# Fitting a minibinder to a Jannaschia response regulator

An exposed patch of greasy side chains mixed with positive charges poses an awkward chemical problem. A binder has to shield the hydrocarbon from water while leaving the charged groups either solvated or paired. Our target, a response regulator from an uncultured Jannaschia species (possibly just one domain of it), presents such a patch, and our binder is a 78-residue miniprotein.

Target sequence: MVSLRPLEGKRVLLAEDETLVALFLARFLGKQGAEVLTIASLEQGRKLDVDTFDHAVLDVCLDDGEVYPLARRLEQAGVPIVFHTGYGDTLRELRTFADAVILTKPAHGAAILAAIQSQAVDVLDVAEAGSS

Starting binder sequence: MSEEEREEVRAIIKELLPEVVKKLRRESKLSNEELREKALKIFIRGLRWYFGPGFGEEDEREVREIFKEVFDEYKAAQ

The two are predicted to dock like this:
């Protein structure tokens, strides 16, 4: 499998209220083939149909509160979550998300991509790895 | 930076500059010089993050040159 666009055909929800991070991360993921929807607040997330996303990258702190209500909706919908957390964020609640990957800010874009890929399994990637 | 990387930097700045300017002006009233300086810092920080650990002082200098060109074009089109 050619991995020039490893997120081709994937929809990624990006919840991030820091303009700098949001702009560059969305651009990076878009270069990887992703369709990225960016929100900066829980209010913006209320109207989303979370079932339509393949992955989510979430900051813990948004403009109008901590991301956990949105993260629970995503978890219930089976959407894999990458938390991109700041220094000093509590790990207690983050650990209750059993399948989430937790990255400390500032995570390089390649690390975020690797986290997303660790949560995705497809037939071609499994076959190329030779495991199974 | 390679020529391919320079073209990518130019594309990124062209694509994102209108949104960066919009967000900066929403935060405060800025002179053109203040806008230029703040926008430049945003792009340097973001591109360092985008390219990762290989992004050094020479790359930053090249980004500053590319940013100047794109920003001047952007302002001329306003």
């Amino acid at each position: 499998m050619v991995s020039l666009r490893p997120l081709e055909g994937k929809r990624v929800l990006l919840a991030e209220d820091e303009t700098l991070v949001a702009l560059f991360l969305a651009r990076f993921l878009g270069k990887q083939g992703a369709e990225v929807l960016t929100i900066a607040s829980l209010e913006q997330g209320r109207k989303l149909d979370v079932d339509t996303f393949d992955h989510a990258v979430l900051d813990v702190c948004l403009d109008d509160g901590e991301v956990y209500p949105l993260a629970r909706r995503l978890e219930q919908a089976g959407v894999p979550i990458v938390f991109h957390t700041g220094y000093g964020d509590t790990l207690r609640e983050l650990r209750t998300f059993a399948d989430a990957v937790i990255l400390t800010k500032p995570a390089h874009g390649a690390a975020i991509l690797a986290a997303i890929q660790s949560q995705a399994v497809d037939v071609l990637d499994v076959a190329e790895a030779g495991s199974s | 930076m390679s020529e391919e990387e320079r073209e990518e930097v130019r594309a990124i700045i062209k694509e994102l500059l209108p949104e960066v300017v919009k967000k900066l002006r929403r935060e405060s009233k800025l002179s053109n010089e203040e806008l230029r300086e703040k926008a430049l810092k945003i792009f340097i920080r973001g591109l360092r993050w985008y390219f990762g650990p290989g992004f050094g002082e020479e790359d930053e200098r090249e980004v500053r040159e590319i940013f100047k060109e794109v920003f001047d074009e952007y302002k001329a089109a306003q």

The site includes the target's helical residues L20, V21, L23, F24, R27, F28 and K31, along with a loop spanning P106 to H108. The binder faces it with helices 1 and 2. Each variant is compared with the parent sequence, meaning the best design so far. All structures and binding effects here are model predictions, and experiments might tell a different story.

## K23->H

Problem: Binder K23, in helix 1, rests against target T19. Does K23->H improve complementarity at the interface?

Solution: Yes, predicted binding improves, and H23 joins the parent sequence. The histidine lies against target L20. A compact, mostly neutral ring probably suits that hydrophobic neighbor better than a flexible, charged lysine does.

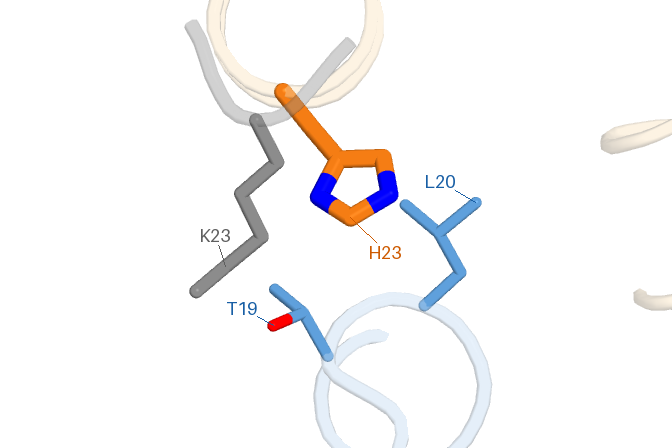
K23->H beside target T19 and L20, with the old side chain in gray, the new one in orange and target residues in blue. Only one of the repeated predictions is pictured each time, with dashes for its possible hydrogen bonds; a bond that most other predictions lack is treated as absent in the text.

## L16->E

Problem: Binder L16, in helix 1, contacts target F24. Suppose someone swaps in L16->E. Would that be an upgrade for binding?

Solution: No, the model calls it a downgrade. E16 touches target L23 and forms a salt bridge with target R27, which binder I12 now also contacts, but it leaves F24. The ion pair apparently cannot repay the loss of hydrophobic cover on that ring.

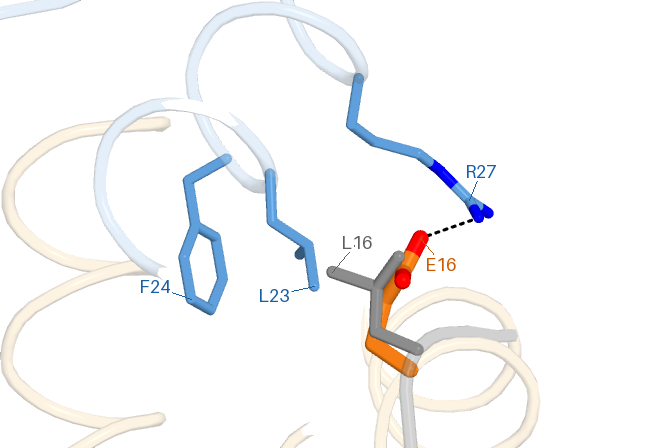
L16->E with target L23, F24 and R27.

## Y50->F

Problem: Binder Y50, in helix 2, leans on target F28. Does Y50->F improve binding?

Solution: No, it makes predicted binding worse. F50 still meets F28, so the contacts alone do not explain the loss. Only the hydroxyl has gone, which suggests a useful polar role for it.

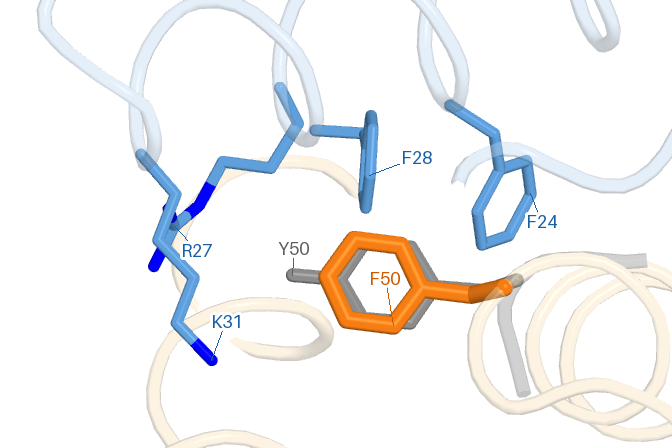
Y50->F with target F24, R27, F28 and K31.

## F43->Y

Problem: Binder F43, in helix 2, sits against target F24. Evaluate F43->Y: better binder, worse binder, or equivalent?

Solution: A worse binder, as modelled. Y43 keeps the F24 contact, and binder I12 gains one with target R27. No lost contact accounts for the result, though a hydroxyl may be costly to accommodate in these nonpolar surroundings.

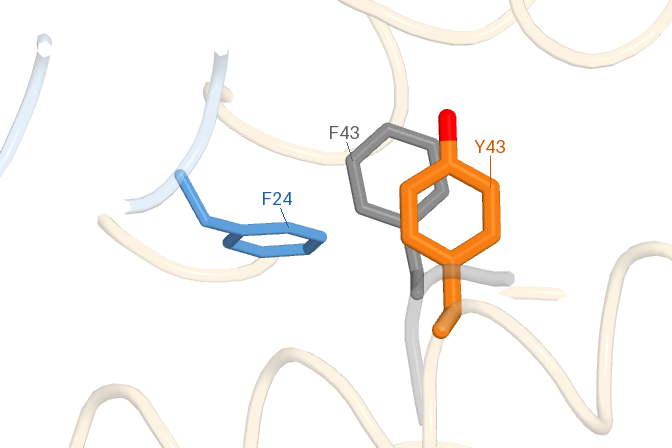
F43->Y with target F24.

## E8->G and H23->S

Problem: In binder helix 1, E8 grazes target K31 and H23 lies against target L20. Do E8->G and H23->S together make the association less stable?

Solution: Yes, the computed association is far less stable, and the model cannot place the binder reliably. Glycine tends to weaken helices and serine offers a leucine little surface, but we cannot apportion the blame.

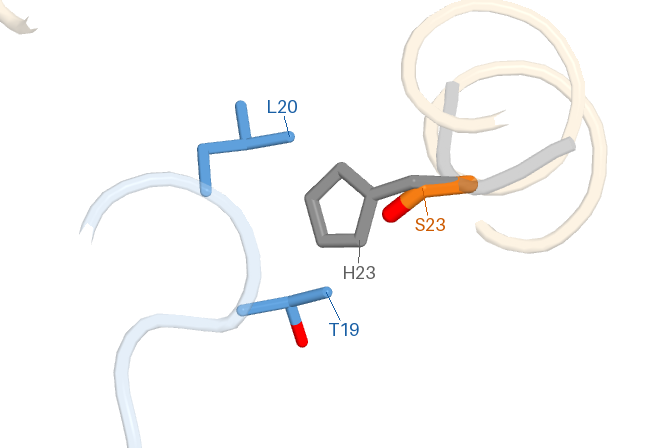
H23->S with target T19 and L20.

## E8->W and G52->K

Problem: Binder E8 only skims target K31, while G52, in a binder loop, brushes target H108. Do E8->W and G52->K make this binder stickier?

Solution: No, it is predicted to be much less sticky, with no trustworthy bound arrangement. The pair removes an acid and adds a base near a positively charged site, and the loop may also need glycine's flexibility. Either substitution could be responsible.

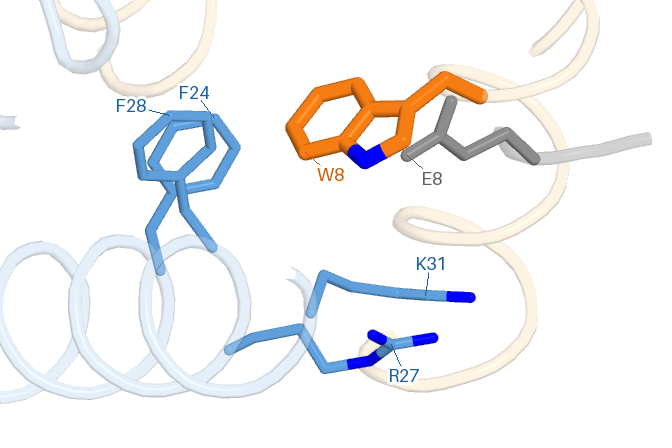
E8->W with target F24, R27, F28 and K31.

## L47->W

Problem: Binder L47, in helix 2, touches target F24. Does L47->W improve complementarity?

Solution: No, predicted binding worsens. The binder's placement becomes uncertain, leaving no new contacts to interpret. The indole may simply be too bulky for the space leucine occupies.

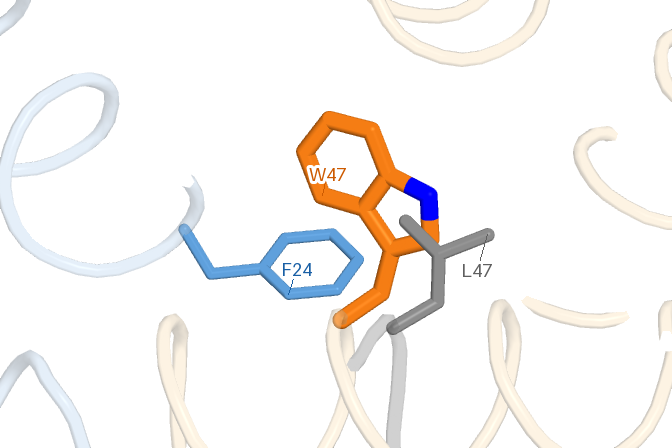
L47->W with target F24.

## I42->L

Problem: Binder I42, in helix 2, meets target L20. Would swapping in I42->L be an upgrade?

Solution: No, it is a predicted downgrade. L42 still reaches target L20, but binder H23 loses its contact with that residue. Moving the branch point outward may crowd the histidine away from their shared partner.

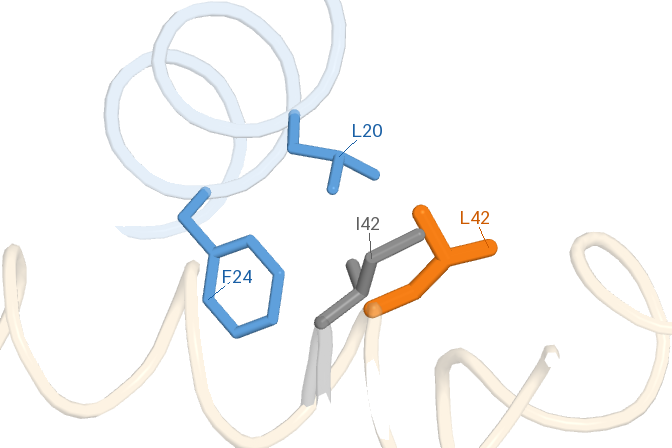
I42->L with target L20 and F24.

## Y50->E

Problem: The ring of binder Y50 contacts target F28. Does Y50->E improve binding?

Solution: No, binding is expected to worsen. E50 stays against F28, and binder I12 picks up target R27. With phenylalanine also falling short, the position seems to want tyrosine's combination of aromatic ring and hydroxyl.

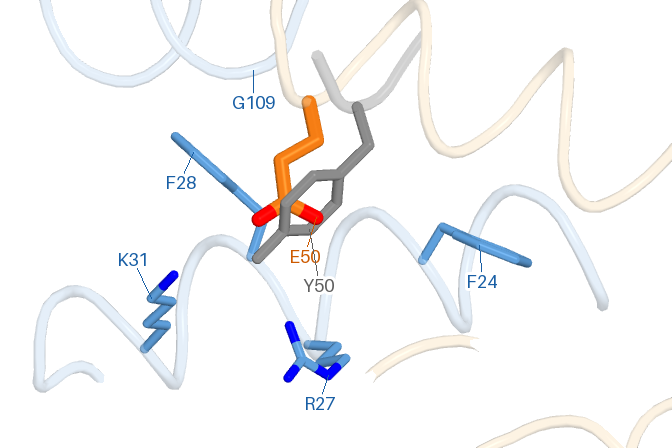
Y50->E with target F24, R27, F28, K31 and G109.

## H23->V and W49->H

Problem: Binder H23 touches target L20. Binder W49, in helix 2, spreads across target F24, L25, F28, A107, H108 and G109, and hydrogen bonds to the A107 backbone. Is a variant with H23->V and W49->H better, worse or equivalent?

Solution: Worse, by prediction, and its bound geometry is in doubt. Valine may not reproduce the histidine's fit, or a polar ring may suit position 49 poorly. The pair does not separate these possibilities.

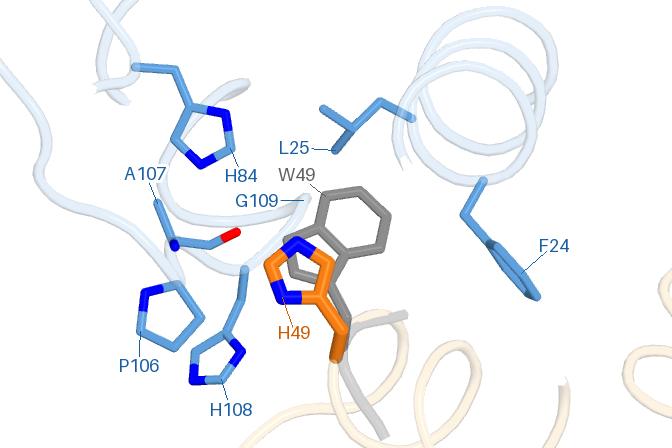
W49->H with target F24, L25, H84 and P106 through G109.

## I12->V

Problem: Binder I12, in helix 1, makes only glancing contact with target F24 and R27. Does I12->V make the association less stable?

Solution: No, the modelled association becomes more stable, and V12 enters the parent sequence. Valine nestles against both F24 and R27, while binder E8 gains a salt bridge with R27. Trimming one carbon plausibly lets the helix seat more closely.

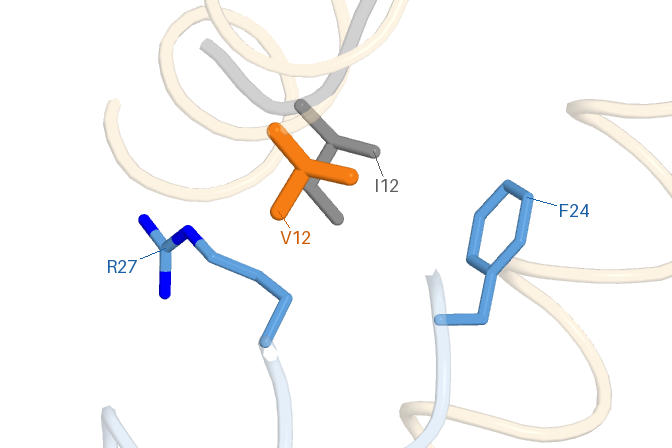
I12->V with target F24 and R27.

## L16->F

Problem: Binder L16 now contacts target L23, F24 and R27. Does L16->F make the binder stickier?

Solution: No, it is far less sticky in the prediction, which settles on no dependable binding mode. A rigid ring probably overfills this spot. Taken with the glutamate result, that points to a need for both leucine's size and its nonpolar character.

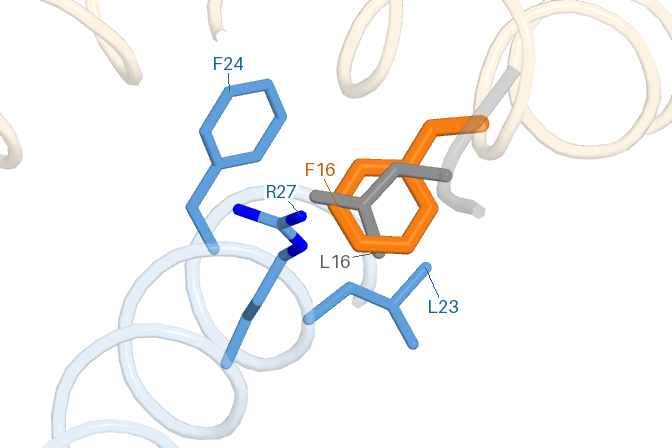
L16->F with target L23, F24 and R27.

## E15->Y

Problem: Binder E15, in helix 1, lies along target R27 and forms a salt bridge with it. Does E15->Y improve complementarity?

Solution: No, computed binding worsens. Y15 finds no lasting partner on the target, and a hydrogen bond from binder Y50 to R27 disappears too. The acid may hold the arginine where other binder groups can reach it.

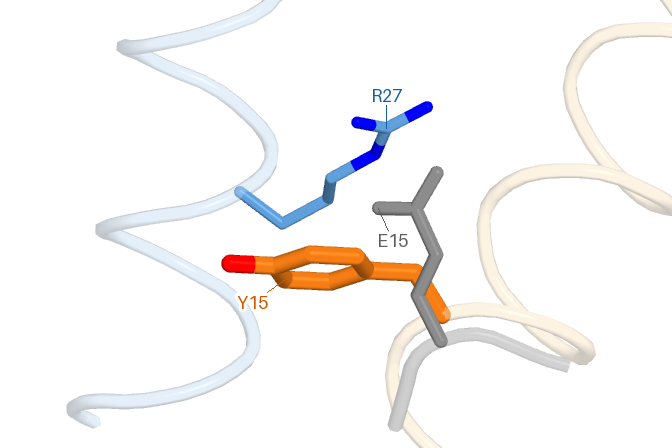
E15->Y with target R27.

## E15->D

Problem: Binder E15 pairs with target R27 in the parent sequence. Suppose we swap in E15->D. Is that an upgrade?

Solution: Yes, a predicted upgrade, and D15 is carried forward. Aspartate retains both the close contact and the salt bridge, so the contacts do not explain the gain. Perhaps the shorter side chain gives up less freedom when it pairs.

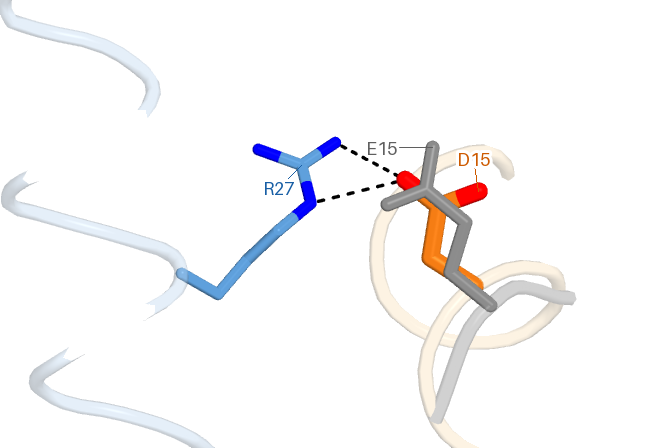
E15->D with target R27.

## I42->A and L47->S

Problem: Binder I42 contacts target L20 and F24, while binder L47 lightly touches F24. Do I42->A and L47->S improve binding?

Solution: No, they make predicted binding much worse. A42 only brushes its partners, and S47 has no consistent target contact. Binder V20 reaches target L20, but binder P53 loses target H108. Shrinking both side chains may leave too little hydrophobic support around F24.

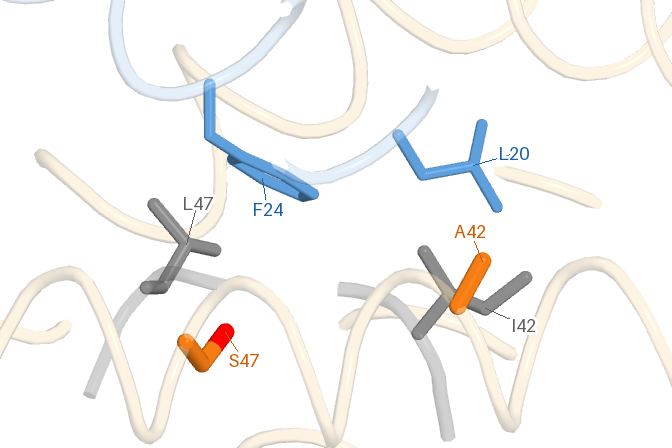
I42->A and L47->S with target L20 and F24.

## I42->A and W49->L

Problem: Binder I42 sits against target L20 and F24. Binder W49 covers target F24, L25, F28 and A107 through G109, with a hydrogen bond to the A107 backbone. Evaluate I42->A with W49->L: better, worse or equivalent?

Solution: A better binder, the model predicts, and both substitutions join the parent sequence. A42 keeps just a light touch on its partners, while binder V20 meets target L20. L49 contacts target V21 and makes a backbone-to-backbone hydrogen bond with target G109, and binder R48 gains a backbone hydrogen bond to target H108.

Smaller side chains may let helix 2 approach the target loop more closely, though neither substitution can claim the credit alone. Since A42 also appears in the previous variant, that loss seems more likely to involve S47.

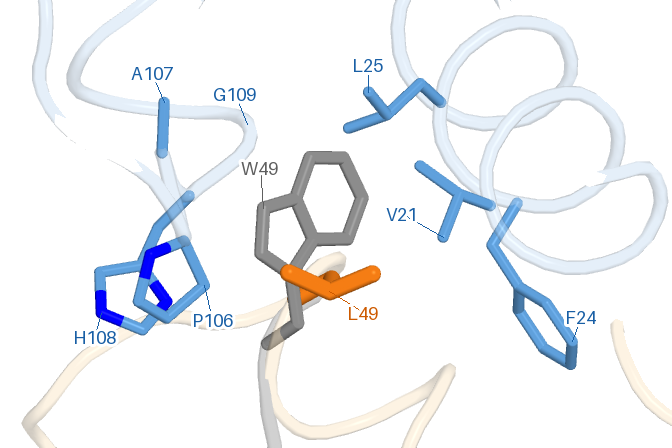
W49->L with target V21, F24, L25 and P106 through G109.

## R48->I

Problem: Binder R48, in helix 2, makes a backbone hydrogen bond to target H108. Does R48->I make the association less stable?

Solution: No, predicted stability is about the same, and the parent sequence keeps R48. I48 only grazes H108, without the hydrogen bond. That suggests neither the bond nor the arginine side chain is decisive.

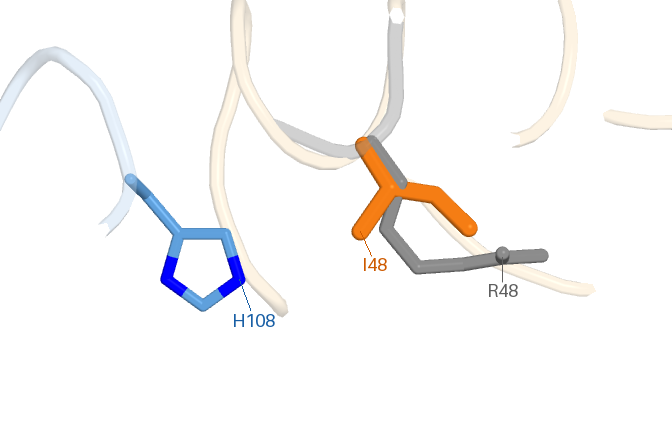
R48->I with target H108.

## E19->Y

Problem: Binder E19, in helix 1, rests on target L23. Does E19->Y make the binder stickier?

Solution: No, it is expected to be about equally sticky, so E19 stays. Y19 contacts the same leucine, while binder R48 loses its backbone hydrogen bond to target H108. Position 19 may be tolerant, or a small gain may offset a small loss.

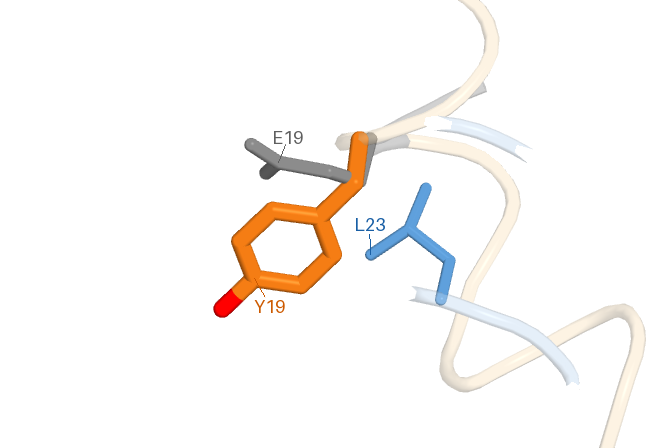
E19->Y with target L23.

## The resulting design

The best design combines I12->V, E15->D, K23->H, I42->A and W49->L. It is predicted to bind far better than the starting binder, and the model is confident about its interface.

Final binder sequence: MSEEEREEVRAVIKDLLPEVVKHLRRESKLSNEELREKALKAFIRGLRLYFGPGFGEEDEREVREIFKEVFDEYKAAQ

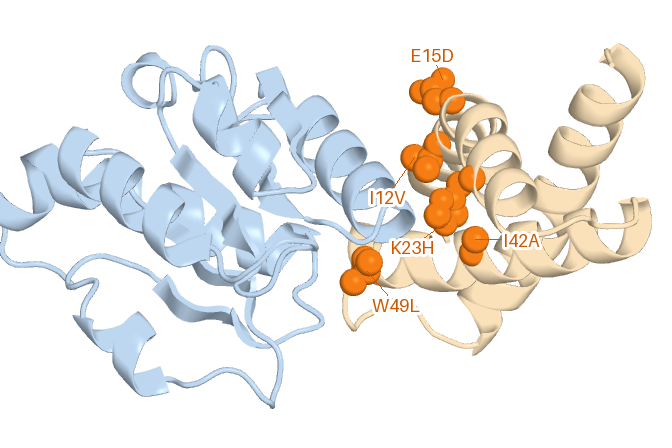
The whole final complex, with the target in pale blue, the binder in pale orange and side chains that differ from the start as orange spheres.

## What this target wants from a binder

The predictions favor closely fitted hydrophobic cover for target F24, supplied by binder V12, L16 and F43. Valine beats isoleucine at 12, leucine beats both a charge and a ring at 16, and 43 does better without a hydroxyl. Nearby, binder position 47 seems best left as leucine.

Target R27 is the polar anchor in these models. It forms salt bridges with binder D15 and E8, the latter also pairing with target K31. Binder Y50 hydrogen bonds to R27 while contacting target F28, which may explain the preference for tyrosine there.

Elsewhere, the models favor binder H23 against target T19 and L20, with binder V20 alongside. They also favor A42 and L49 as a pair, with L49 meeting target V21 and the G109 backbone. Binder positions 19 and 48 tolerate the replacements tried.

By these predictions, a designer should avoid extra bulk at binder positions 16 and 47, new polar groups against target F24, and loss of the acid at binder position 15. Fit appears to matter more than side-chain size or a long list of contacts.